# Nanobody mutations against a streptococcal Rgg-family protein

The target is the HTH-type transcriptional regulator Rgg C-terminal domain-containing protein from Streptococcus.

Target sequence: MNTKTISLLYRAVINKTRHFLKTDMGTHRVIPLYLFNLELLLKNNLLDSAQFFIDDLENLLTRQGYYFEKNYLLFLKGIYLIKTNQVELGKKECSKAMRICKEYNDSDTIEKLSKTFKSDFVI

Starting nanobody, numbered sequentially along the chain: EVQLVESGGGLVQPGRSLTLSCAASGFDVRFTYMGWYRQAPGKQRELVAAIIFSTTEYADSVKGRFTISRDNAKNSIYLQMNSLRPEDTALYYCAAQPDPRSPELYWGQGTQVTVSS

Here is the predicted structure of the unmutated complex.
């Protein structure tokens, strides 16, 4: 995928979800979709679009009750930092996110993220 | 053209506070790794604080005393320096990584902070 295609994907996702963001229920439905798209973009090194999803997610996740999603984003931000030449800061964020997963016994998330980003971050 | 303009340095007494500002142009501070570095005479330049999105990083020597922040509307970052010590005396530089694909940091000219009785 080239940079132009990445921009179109981000805009398409935003256009399709904009009306859901007008309500709390709609926002709950959109957050997992944004995390999925962010994960996919990072896996494929599509960093220009990834930065927009990170910014959007941080704004949406200022709300209470999104403990899992905040931690998932923390890991993905760590991956973004590793891929954008802030390797030590990124490893620190990834490690923090993994410690939180371990504290909650969330072995499924640990396994998934470890396998998906094995080439970027090893725990 | 990427430009970083620091301001706010000066001479202050120990224990006082100072705020540094860095106005950025040529890139969007919302998405950009930015930070404050300092260099004391005869020492290597060192990271003081950095910010990207909601993530911040601080040198151990300044934790609890210094706070980095960002104002997206003014395209600027700040360093609030409280409880200043003579050891904080240095030339303070604003730095940015405006292209996320490159490790290159762009630097401002620096602003002098002197903490002395």
């Amino acid at each position: 995928m080239n940079t132009k295609t990445i921009s179109l994907l981000y805009r398409a996702v935003i256009n399709k979800t904009r009306h859901f963001l007008k309500t709390d229920m709609g926002t709950h439905r959109v957050i997992p979709l944004y995390l999925f798209n962010l994960e996919l973009l990072l896996k494929n090194n599509l960093l220009d679009s990834a930065q927009f999803f990170i910014d959007d997610l941080e704004n949406l996740l200022t709300r209470q009750g999104y403990y899992f999603e905040k931690n998932y984003l923390l890991f993905l931000k760590g991956i973004y930092l590793i891929k954008t030449n802030q390797v030590e800061l990124g490893k620190k964020e990834c490690s923090k996110a993994m410690r939180i997963c371990k504290e909650y016994n969330d072995s499924d998330t640990i396994e998934k993220l470890s396998k998906t980003f094995k080439s970027d971050f090893v725990i | 053209e990427v430009q970083l303009v620091e301001s706010g340095g000066g001479l202050v007494q120990p224990g006082r506070s100072l705020t540094l500002s860095c106005a950025a142009s040529g890139f969007d501070v919302r998405f950009t790794y930015m930070g404050w570095y300092r260099q004391a005479p005869g020492k290597q330049r060192e990271l003081v604080a950095a910010i990207i999105f909601s993530t911040t990083e601080y040198a151990d020597s300044v934790k609890g005393r210094f706070t980095i922040s960002r104002d997206n509307a003014k395209n600027s970052i700040y360093l609030q320096m409280n409880s200043l010590r003579p050891e904080d005396t240095a030339l303070y530089y604003c730095a940015a990584q405006p292209d996320p694909r490159s490790p290159e940091l762009y630097w401002g000219q620096g602003t002098q902070v002197t903490v002395s009785s």

All structures and outcomes here come from computational prediction and assessment of the interface, not from measurement.

## P100->K

The starting nanobody has no reliably predicted pose, so the contacts of its P100, in CDR3, are unknown. What does lysine do here?

The modelled interface improves, and this variant becomes the running best. K100 forms a salt bridge with target D48, hydrogen-bonds to Q51 and rests against L47 and T84, while its backbone bonds to N85. A long, positively charged side chain probably provides an anchor that proline cannot.

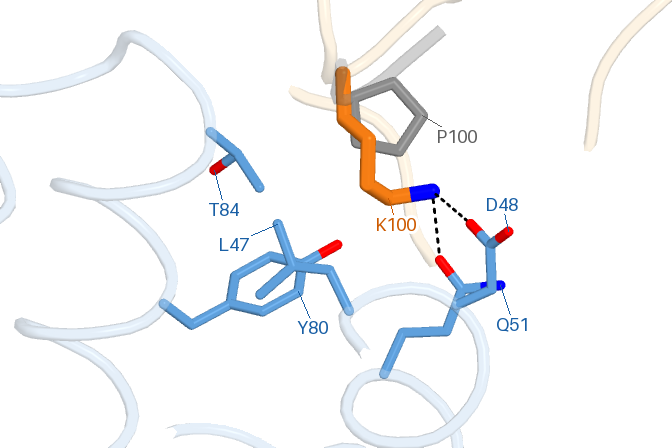
P100->K with target L47, D48, Q51, Y80 and T84, showing the old side chain in gray, the new one in orange and target residues in blue. Only one of the repeated predictions is pictured each time, with dashes for its possible hydrogen bonds; a bond that most other predictions lack is treated as absent in the text.

## F31->Y

In CDR1, F31 lies against target Q51, F52 and D55. How does adding a hydroxyl to its ring affect the design?

The variant ranks far lower than the running best and has no dependable pose. The hydroxyl may crowd the site or be buried without a partner.

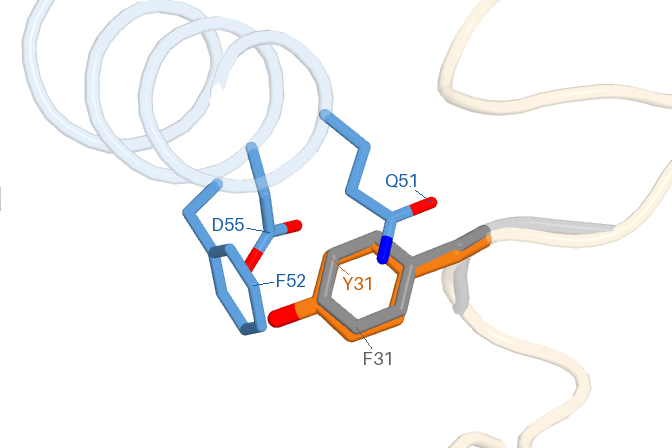
F31->Y overlaid on the earlier pose, with target Q51, F52 and D55.

## S102->P + P103->R

Binder S102 only grazes target N85, while P103 sits against it. What follows from placing proline one position earlier and arginine after it?

The interface deteriorates sharply, and the model no longer settles on a placement. An altered CDR3 shape is a plausible cause, but neither mutation is tested alone.

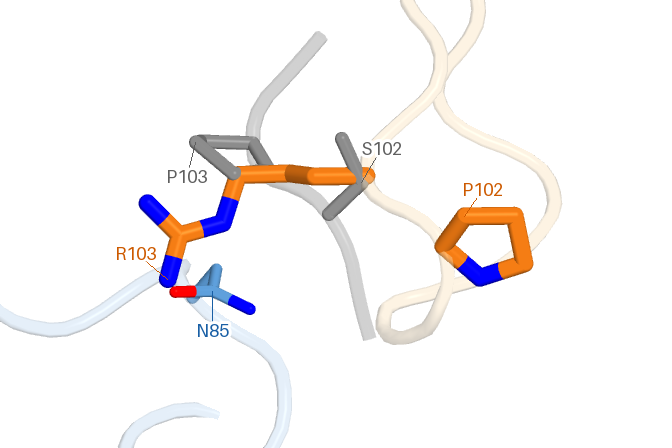
S102->P + P103->R overlaid on the earlier pose, with target N85.

## Y33->F

Binder Y33 contacts target Q86 and L89. Does its hydroxyl matter?

Removing it is predicted to be very harmful, leaving the pose uncertain. Phenylalanine keeps the ring, so packing alone does not explain the loss.

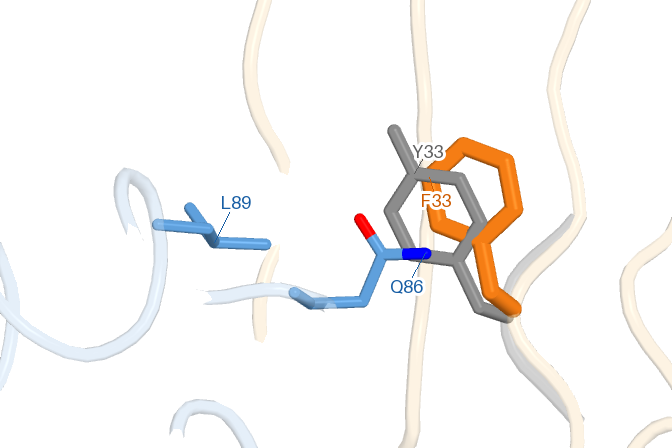
Y33->F overlaid on the earlier pose, with target Q86 and L89.

## R101->Y

Binder R101 makes a salt bridge with target D48. How does a neutral aromatic residue compare?

It ranks lower, without a trustworthy pose. The lost charge pairing may contribute, or the bulky ring may fit this part of the loop poorly.

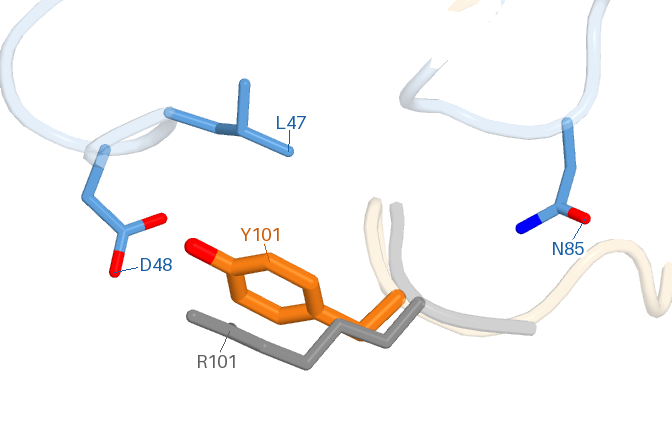
R101->Y overlaid on the earlier pose, with target L47, D48 and N85.

## T55->G

In CDR2, T55 hydrogen-bonds to target K77 and E93 and leans on L89 and E93. What happens without its side chain?

The modelled interaction gets weaker and the placement becomes doubtful. Glycine offers neither a hydroxyl for the charged partners nor a methyl for the leucine, which likely accounts for the decline.

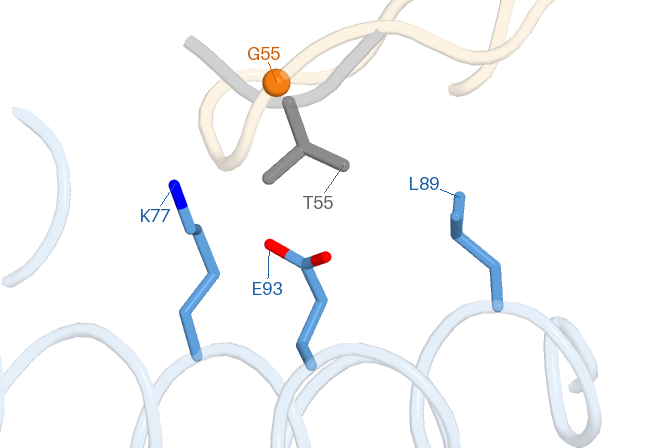
T55->G overlaid on the earlier pose, with target K77, L89 and E93.

## F31->N

Binder F31 touches two polar target residues, Q51 and D55, as well as F52. Would a small amide suit them?

Asparagine is computed to be strongly unfavorable, and no clear pose emerges. Despite its polar groups, this patch seems to prefer a broad nonpolar surface.

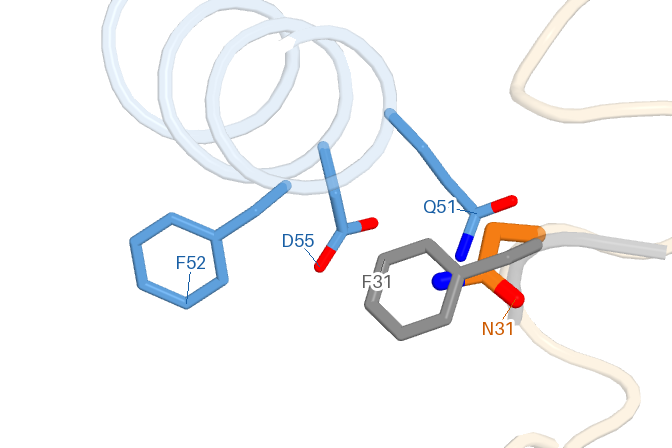
F31->N with target Q51, F52 and D55.

## F31->R + S54->R

Binder F31 meets target Q51, F52 and D55, while binder S54 hydrogen-bonds to target E58 and K77, with a further backbone bond to E58. How do two arginines fare near these acidic residues?

The pair ranks lower and cannot be placed with confidence. Any charge attraction apparently fails to replace the ring's packing and the serine's bonds, though the two effects cannot be separated.

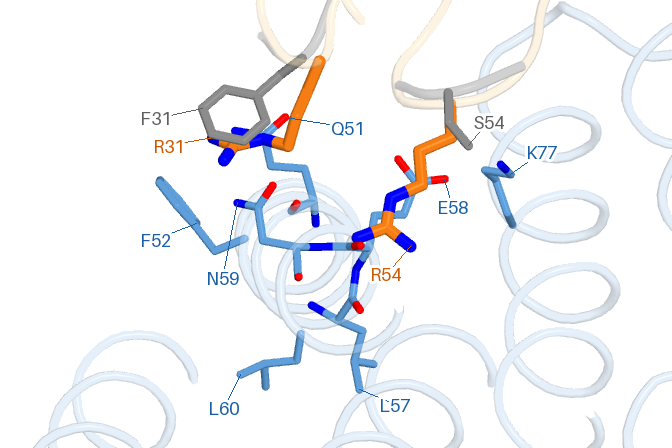
F31->R + S54->R overlaid on the earlier pose, with target Q51, F52, L57, E58, N59, L60 and K77.

## F31->V + S54->G

What if the same binder positions shrink, giving up the ring on target Q51, F52 and D55 and the hydroxyl at E58 and K77?

The modelled interface deteriorates greatly, with no reliable pose. Valine may cover too little surface and glycine makes no side-chain bonds; either could be responsible.

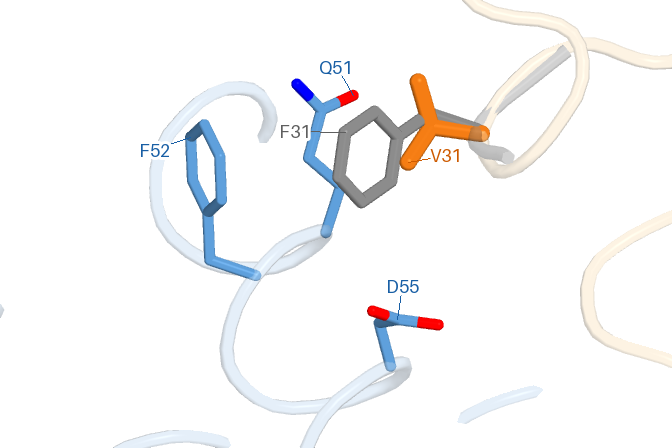
F31->V overlaid on the earlier pose, with target Q51, F52 and D55.

## Y33->H + T55->K

Binder Y33 rests on target Q86 and L89, and binder T55 links target K77 and E93 beside L89. Can histidine and lysine take over these roles?

Together they are predicted to be very harmful, and the pose is unresolved. Histidine has a smaller ring, and lysine could be repelled by target K77 even if attracted to E93. Their separate contributions are unknown.

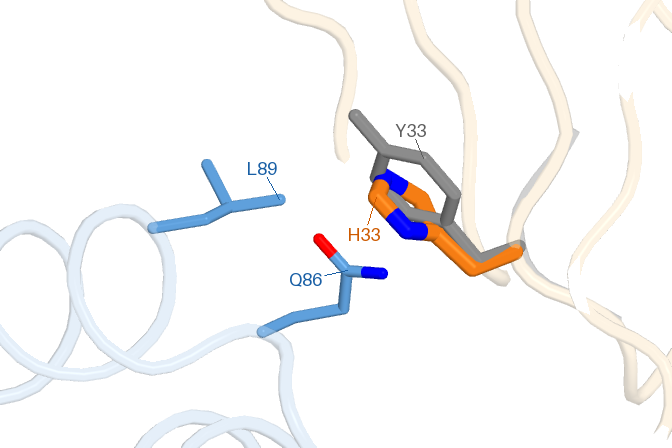
Y33->H overlaid on the earlier pose, with target Q86 and L89.

## R101->G + P103->G

In CDR3, R101 pairs with target D48 and P103 lies against target N85. What is the effect of glycine at both positions?

This variant ranks higher, and both mutations join K100 in the running best. The G101 backbone hydrogen-bonds to target N85, which G103 only brushes, and binder K100 loses its contact with target L47. A more flexible loop may allow a backbone fit that outweighs the lost salt bridge, but neither glycine can be credited alone.

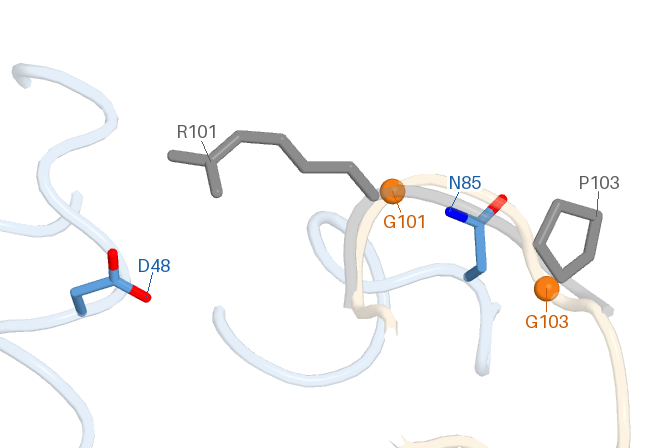
R101->G + P103->G with target D48 and N85.

## F53->E + S54->D

Binder F53 nestles among target Q51, I54, K77 and Y80, and its neighbor S54 bonds to target E58 and K77. Do two acidic side chains suit the area around that lysine?

The modelled interaction gets much weaker and loses its defined pose. Likely reasons are the loss of aromatic packing and repulsion from target D55 and E58, in unknown proportions.

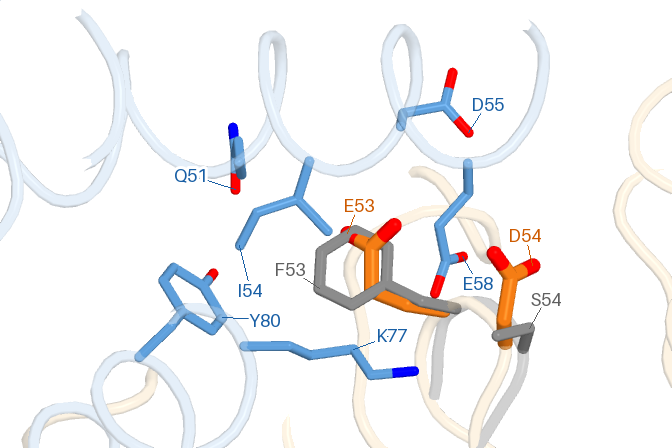
F53->E + S54->D overlaid on the earlier pose, with target Q51, I54, D55, E58, K77 and Y80.

## P98->L

P98 in CDR3 makes no consistent contact with the target. Does leucine there change anything?

The modelled interface improves greatly, and L98 is carried forward. It makes no lasting target contact either, but binder R30 now rests on target D55. Binder K100 exchanges packing against target Y80 for a hydrogen bond to it and loses its salt bridge with D48. The benefit appears indirect, perhaps because removing proline lets the loop settle differently.

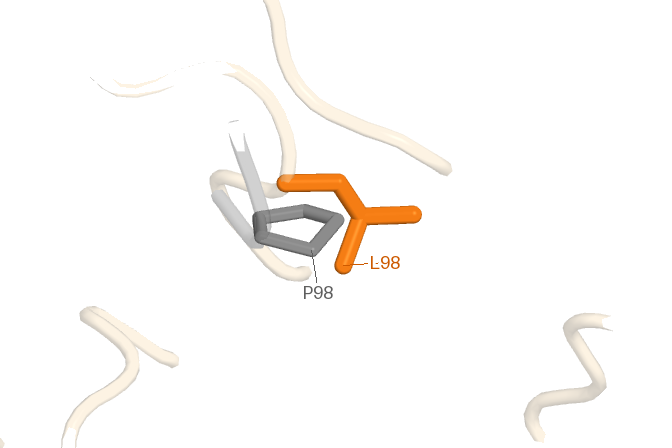
P98->L, with no target residue near enough to draw.

## Y33->Q

Binder Y33 still lies against target Q86 and L89. How does a flexible amide perform in its place?

It ranks far below the running best. Q33 touches and hydrogen-bonds to target Q86 but lacks the contact with L89, suggesting that the new bond cannot make up for tyrosine's reach and surface.

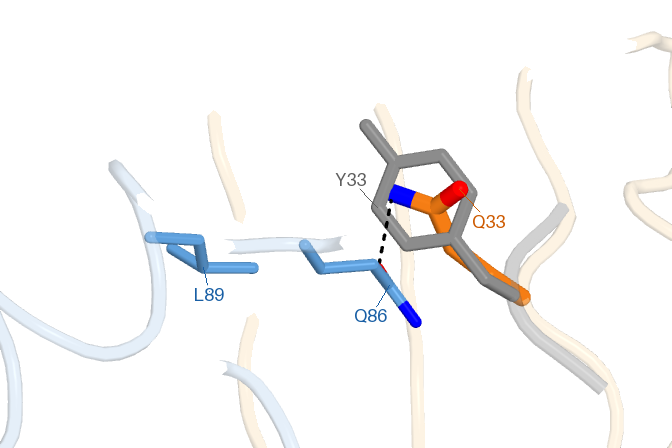
Y33->Q with target Q86 and L89.

## R30->I + S54->K

Binder R30 contacts target D55, and binder S54 bonds to target E58 and K77. What comes of moving the positive charge from position 30 to 54?

The combination is computed to be highly unfavorable, with no convincing pose. Lysine may be too long for the serine's site, and isoleucine gives up a charge near target D55, but neither effect is isolated.

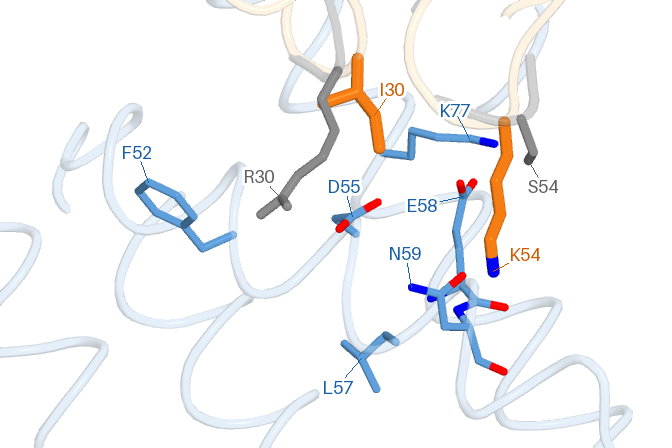
R30->I + S54->K overlaid on the earlier pose, with target F52, D55, L57, E58, N59 and K77.

## R30->Y

What happens when binder R30, lying against target D55, alone becomes tyrosine?

The modelled interaction gets much weaker. Y30 keeps that contact and adds hydrogen bonds to target D55 and E58, yet binder I52 loses its packing with target L81, and binder F53 with target K77. The local gains may come at the cost of shifting CDR2.

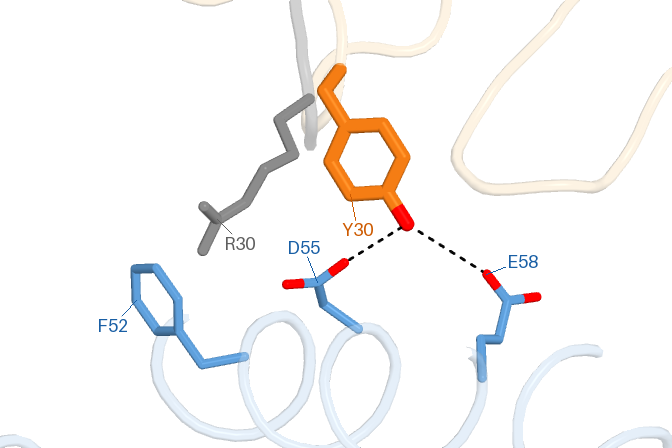
R30->Y with target F52, D55 and E58.

## P98->L + P100->K + R101->G + P103->G

The best design overall carries these four CDR3 mutations. It ranks far above the start and has a confidently predicted interface.

Final sequence: EVQLVESGGGLVQPGRSLTLSCAASGFDVRFTYMGWYRQAPGKQRELVAAIIFSTTEYADSVKGRFTISRDNAKNSIYLQMNSLRPEDTALYYCAAQLDKGSGELYWGQGTQVTVSS

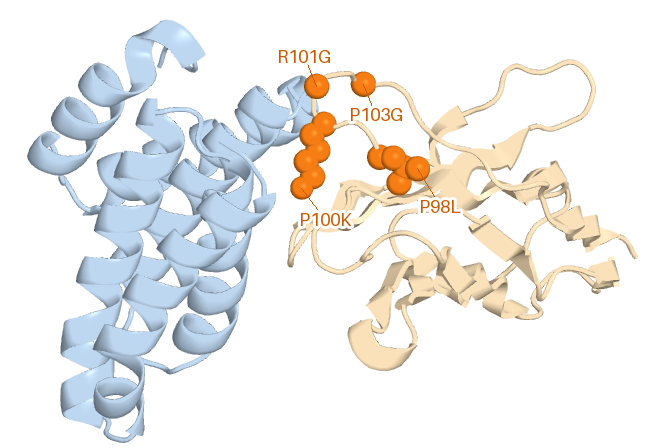
The final complex, with the target in pale blue, the binder in pale orange and the mutated side chains as orange spheres.

In CDR1, the predictions favor arginine at 30 beside target D55, phenylalanine at 31 on target Q51, F52 and D55, and tyrosine at 33 across target Q86 and L89.

In CDR2, they favor an aromatic ring at 53 against target I54 and Y80, followed by small hydroxyl side chains at 54 and 55 for target E58, K77 and E93. The evidence for 53 and 54 comes only from paired mutations. Binder I52 and E57 add untested contacts with target L81 and L89, respectively.

In CDR3, they favor lysine at 100 bonding to target Q51 and Y80, leucine over proline at 98, and the glycine pair at 101 and 103. The backbone at 100 and 101 engages target N85, while binder Q97 bonds to target T84 and Q86.

The predictions argue against even conservative substitutions at binder 31 and 33, against variants that put charges at 53 to 55, and against gaining local hydrogen bonds at the expense of existing nonpolar packing.